Engineer: A lone cysteine sits among the leucines and phenylalanines of the site on our target, a bacterial LuxR family transcriptional regulator.

The target is: MKLKRRKAQQSQRRQFFTIILCPDPVAEVLLRQVLPSEFFSIKEPPSFDADLFIVEEGLLTPTEQKILRALVELGTLKAVAERLHYHPVTVKRYLRSICRKLKVKTALQATALATRLGLI

The starting minibinder is: MRRFASDEERDRFVAEALELAEVFIRANGAPAYVFYLMPRLLPRLDPDAPDEAQGPYISAEEYLERVRRQ

How does it sit?

Analyst: Its strand pairs with the target's strand around Phe53 and Val55, while its first helix covers Phe16, Phe39, Phe40 and Val34. Every structure and binding verdict here is computed, not measured.

Engineer: Start with binder edits Pro31→Met, in a loop, and Leu45→Val, in the second helix. Neither original residue steadily touches the target. How do you rate them?

Analyst: Harmful, by prediction, with no reliable pose. Either might disturb the binder's own shape, but contacts don't explain it.

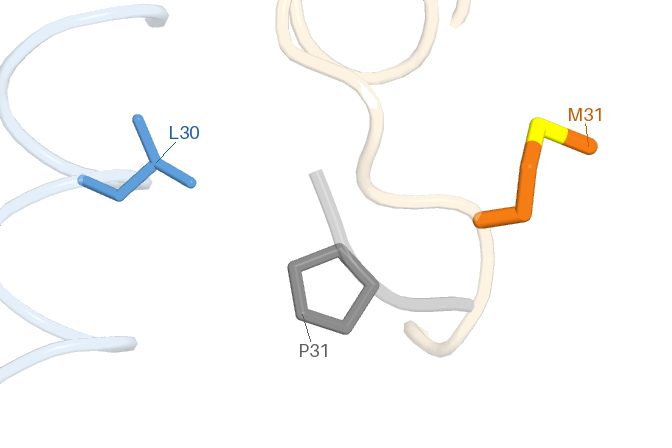
Pro31→Met near target Leu30, overlaid on the earlier pose, with the old side chain gray, the new orange and the target blue. Here and below, any dashes link polar atoms that lie close in one sampled model; the text goes by what most predictions agree on, which may be fewer bonds.

Engineer: Would Asn28→Gly with Leu45→Phe tighten or loosen the grip? Asn28, in the first helix, rests on target Val34, while Leu45 has no steady partner.

Analyst: Loosen it, the prediction says, and the placement becomes uncertain. Glycine removes a side chain and can weaken a helix, though either edit could be responsible.

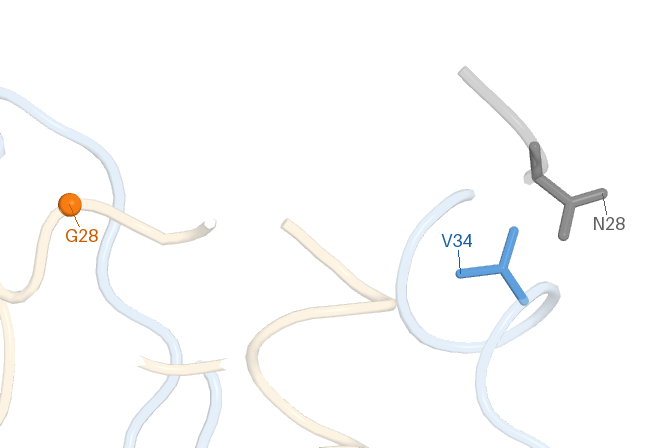
Asn28→Gly beside target Val34, overlaid on the earlier pose.

Engineer: Is Tyr36→Thr bad news? This strand residue makes a backbone hydrogen bond to target Phe53 and lies against Val55 and Leu117.

Analyst: Yes, predicted binding falls, and no dependable pose emerges. Threonine suits strands but probably cannot replace the ring's hydrophobic coverage.

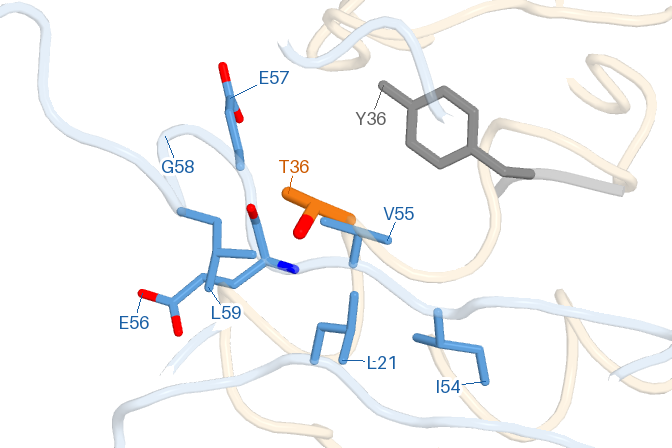
Tyr36→Thr near target Ile54, Val55 and Glu56, overlaid on the earlier pose.

Engineer: What happens with Ala17→Leu? That first-helix alanine meets target Phe16.

Analyst: Binding is expected to go down, and the docking is unresolved. The helix may sit too close to the target to accommodate leucine.

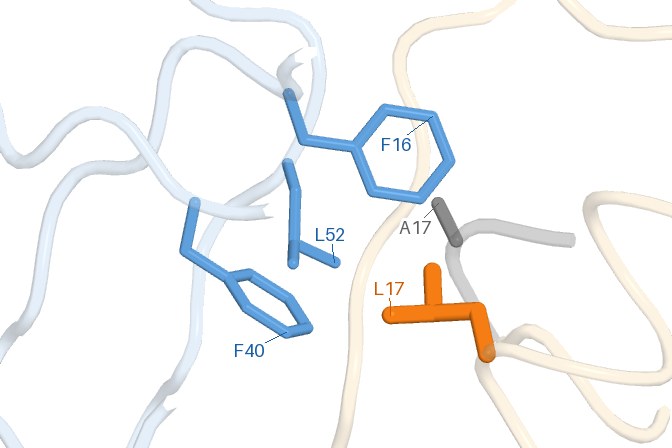
Ala17→Leu with target Phe16, Phe40 and Leu52.

Engineer: Rate Ala30→Asp with Pro43→Ala. Loop residue Ala30 grazes target Leu31, and Pro43, in the second helix, makes no lasting contact.

Analyst: Harmful in the prediction, with no trustworthy pose. A charge beside leucines could be costly, but its effect can't be separated from losing the proline.

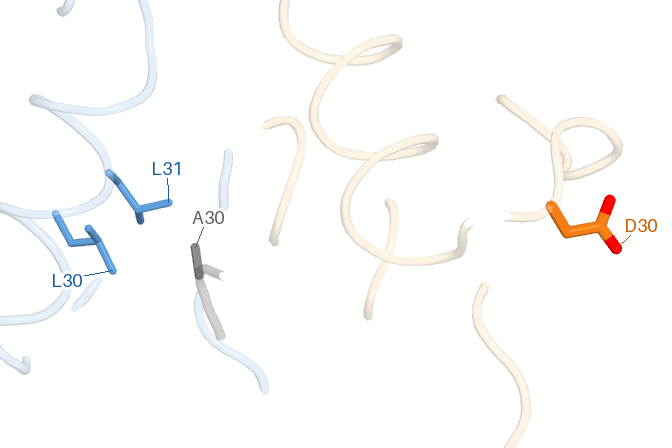
Ala30→Asp near target Leu30 and Leu31, overlaid on the earlier pose.

Engineer: Does Arg2→Met tighten or loosen things? This loop arginine touches target Gln15 and Phe17, hydrogen-bonds to the Gln15 backbone and forms a salt bridge with Asp51.

Analyst: Neither, as modelled, so the starting design remains the baseline. Methionine lies against target Arg14, Gln15 and Phe16. Either that packing compensates or the polar links contribute little.

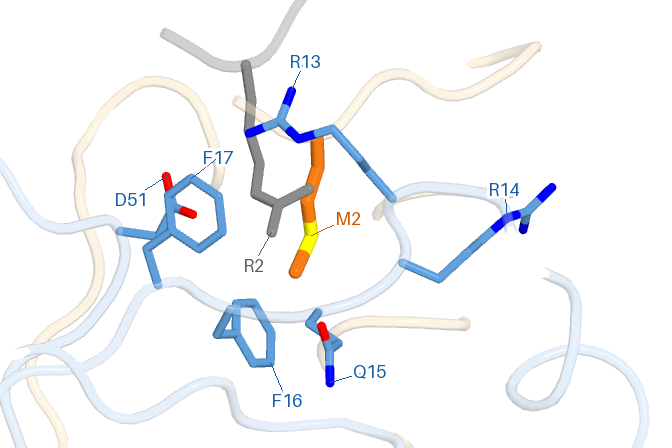
Arg2→Met with target Arg14, Gln15, Phe16 and Asp51.

Engineer: Is Ala30→Leu bad news, at the alanine that skims target Leu31?

Analyst: No, it brings a large predicted gain and becomes the baseline. Leucine reaches target Ala27, Leu30 and Leu31, probably covering a hydrophobic patch that alanine leaves open. Binder Met1, Glu16 and Phe35 also gain contacts with target Phe16, Phe39 and Phe40 respectively, while Arg2 loses its hydrogen bond and salt bridge.

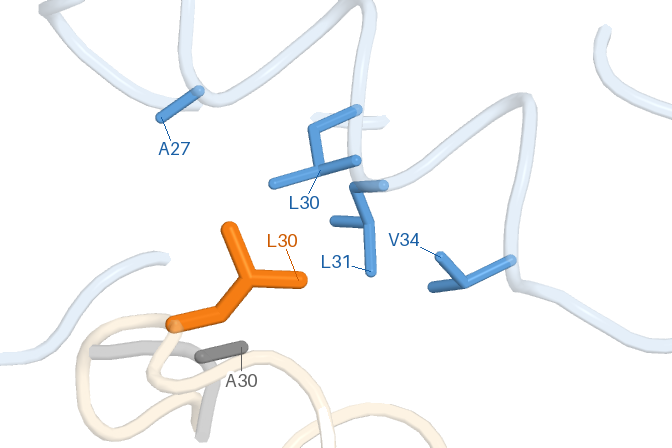
Ala30→Leu with target Ala27, Leu30, Leu31 and Val34.

Engineer: What happens with Phe24→Gln plus Gln54→Phe? Phe24, in the first helix, covers target Val34 and Pro36. Loop residue Gln54 has no steady contact in this baseline.

Analyst: Predicted binding goes up, and both edits carry forward. Gln24 keeps only the Val34 contact, and binder Phe54 brushes target Arg116. Those contacts don't explain the gain, and neither edit can be credited alone.

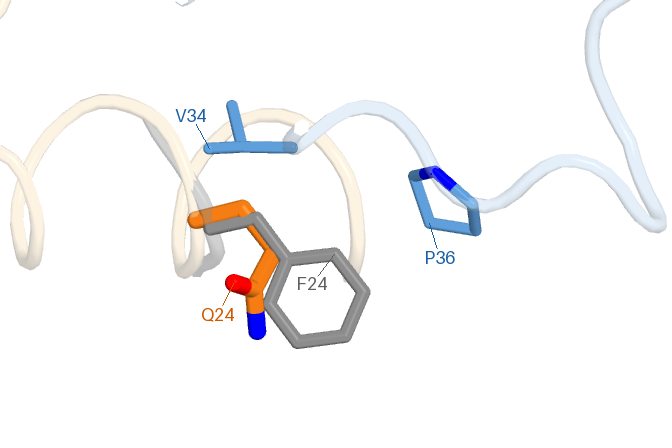
Phe24→Gln with target Val34 and Pro36.

Engineer: Rate two loop edits, Arg2→Gln and Ala32→Arg. Arg2 now just grazes target Arg14. Ala32 rests against target Glu57 and shares a backbone hydrogen bond with it.

Analyst: Neutral by prediction, so neither is kept. Gln2 lightly touches target Arg13 and Arg14. Arg32 keeps alanine's contacts without forming a salt bridge, suggesting that the backbone does the work there.

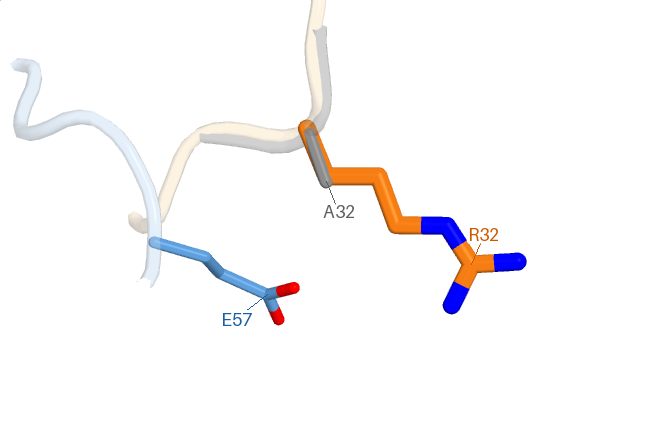
Ala32→Arg beside target Glu57.

Engineer: Would Met38→Ser with Leu41→Phe tighten or loosen the grip? Met38, just past the strand, touches target Asp49 and bonds backbone to backbone with Asp51. Leu41, in the second helix, currently has no steady partner.

Analyst: Tighten it, as modelled, and this becomes the baseline. Ser38 keeps the bond and nestles against Asp51, while Phe41 skims target Phe16 and Asp51. Binder Val34 gains target Glu57, and Tyr36 loses Leu119. A small polar residue may suit this acidic loop, but the edits aren't separated.

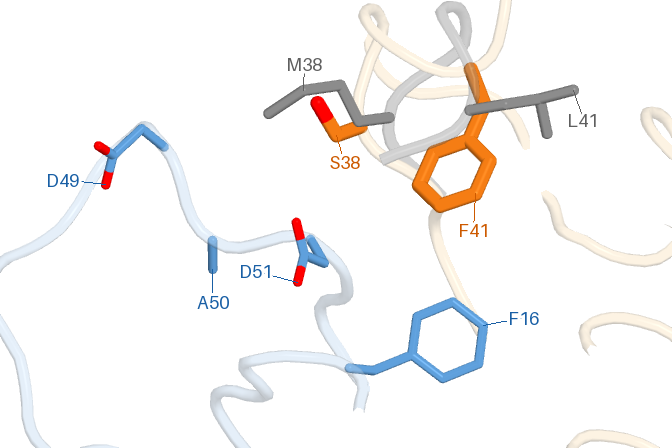
Met38→Ser and Leu41→Phe with target Phe16, Asp49, Ala50 and Asp51.

Engineer: Is Tyr33→Lys bad news? That strand tyrosine lies across target Leu31, Ile54, Val55 and Glu56.

Analyst: Yes, the predicted loss is large. Lysine still touches Ile54 and forms a salt bridge with Glu56, but gives up Leu31 and Val55. Binder Ala32 and Phe35 each lose packing too. A charge pair apparently cannot replace the ring's broad coverage.

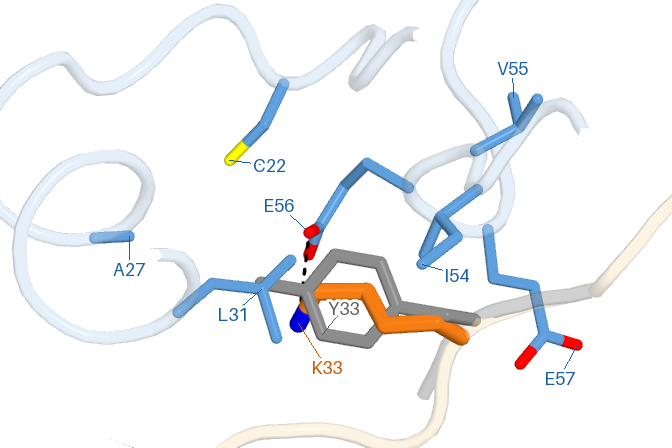
Tyr33→Lys with target Cys22, Leu31, Ile54, Val55 and Glu56.

Engineer: What happens with Tyr57→Arg? This loop tyrosine sits against target Phe53, Arg116 and Leu117. It hydrogen-bonds to the backbones of Phe48 and Ala50, and its own backbone bonds with Arg116's.

Analyst: Computed binding drops sharply. Arginine holds no steady contact, and binder Ala53 and Gly55 also lose their bonds to Arg116. The tyrosine probably anchors that whole loop, and a positive charge beside Arg116 may be unwelcome.

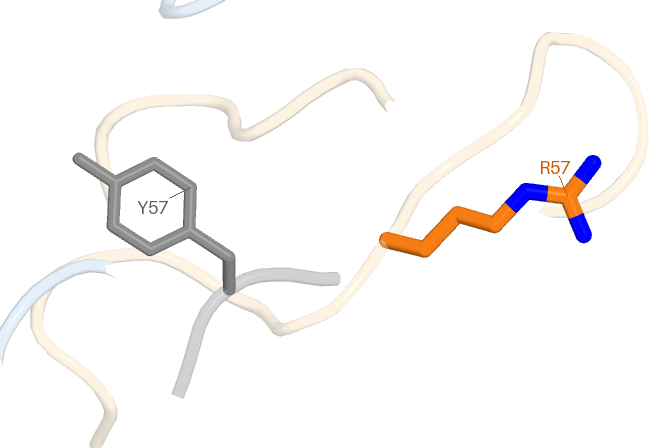
Tyr57→Arg, with the old binder overlaid on the new pose and no target residue close enough to draw.

Engineer: Rate Ser38→Leu with Tyr57→Phe. The serine holds target Asp51, and the tyrosine has the packing and bonds just described.

Analyst: Very harmful, by prediction. Leu38 keeps serine's contacts. Phe57 keeps the ring packing and the Arg116 backbone bond, but loses the bonds to Phe48 and Ala50. That points to the missing hydroxyl, although leucine beside the acidic loop could share the blame.

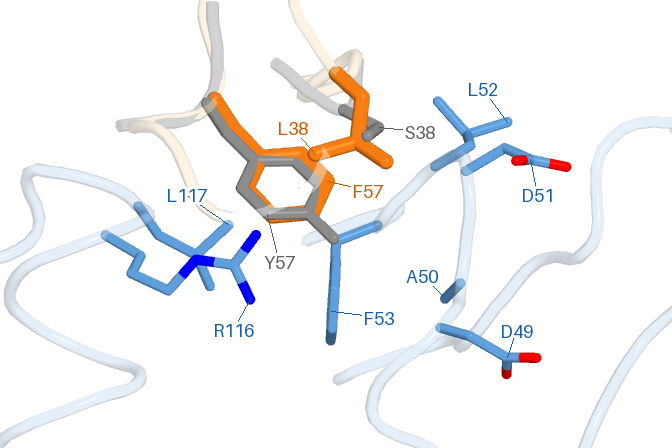
Ser38→Leu and Tyr57→Phe with target Ala50, Asp51, Phe53, Arg116 and Leu117.

Engineer: Would Gln24→Ser with Tyr33→Val tighten or loosen it? Gln24 touches target Val34, and Tyr33 spans Leu31 and Ile54 through Glu56.

Analyst: Loosen it, the prediction says. Ser24 still meets Val34. Val33 retains the contacts from Ile54 through Glu56 but misses Leu31, as lysine does, and binder Leu30 shifts from target Ala27 toward Val34. Reach at position 33 plausibly matters, though the serine may contribute.

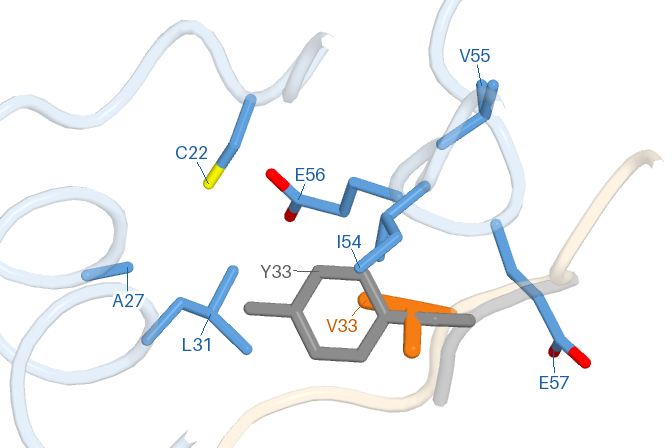
Tyr33→Val with target Leu31, Ile54, Val55 and Glu56.

Engineer: Is Ala21→Arg bad news? This first-helix alanine faces target Phe40.

Analyst: Yes, modelled binding falls steeply. Arginine finds no stable partner, and binder Ala17 loses its contact with target Phe39. A long, charged side chain probably cannot fit where the helix lies close to these rings.

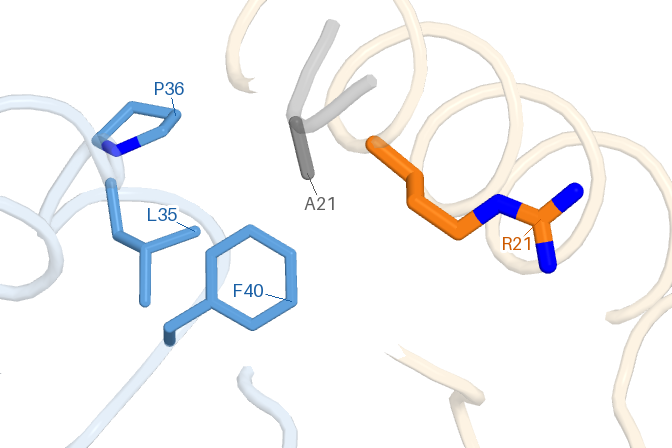
Ala21→Arg with target Leu35, Pro36 and Phe40.

Engineer: What happens with Phe4→Tyr, in the N-terminal loop, where the ring rests on target Arg14?

Analyst: Predicted binding stays about level, and the baseline stands. Tyrosine keeps the packing and adds a hydrogen bond to Arg14's backbone, while binder Arg3 loses its bond to that residue. The exchange may simply cancel out.

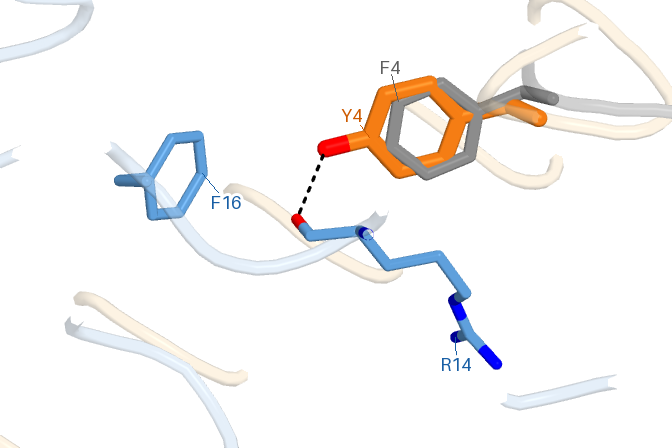
Phe4→Tyr with target Arg14 and Phe16.

Engineer: Which design is best overall?

Analyst: The one carrying Phe24→Gln, Ala30→Leu, Met38→Ser, Leu41→Phe and Gln54→Phe. Its interface is confidently modelled, and its predicted binding is far better than the starting design's.

Its sequence is: MRRFASDEERDRFVAEALELAEVQIRANGLPAYVFYLSPRFLPRLDPDAPDEAFGPYISAEEYLERVRRQ

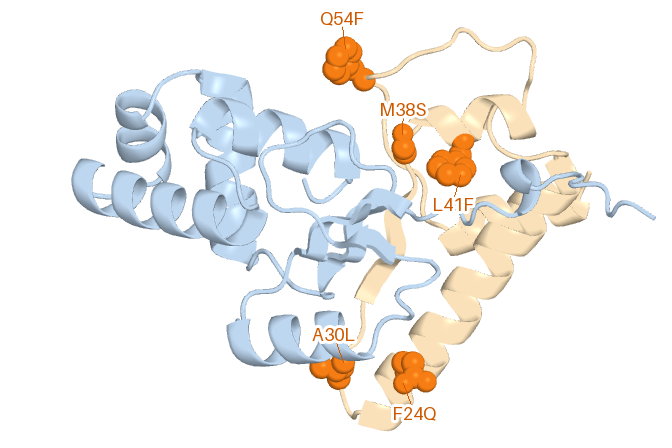
The final complex, with the target pale blue, the binder pale orange and the side chains that differ from the start as orange spheres.

Engineer: So what does this target want from a binder?

Analyst: The predictions favor backbone pairing from binder positions 32 to 38 along target Glu57, Val55, Phe53 and Asp51, with broad rings alongside: Tyr33 reaching target Leu31 and Ile54, and Tyr36 covering Val55 and Leu117. They favor leucine at binder position 30 against target Ala27, Leu30 and Leu31. Position 57 does best with tyrosine, whose ring meets target Phe53, Arg116 and Leu117 and whose hydroxyl probably secures the Phe48 and Ala50 backbones.

Binder positions 17 and 21 appear to need small side chains against the target's phenylalanines. Gln24 with Phe54, and Ser38 with Phe41, are supported only as pairs, while positions 2, 4 and 32 tolerate the edits tried. The predictions argue against adding bulk to the close-fitting helix face, shrinking the strand's tyrosines, or trading hydrophobic packing for charge, even when a salt bridge forms.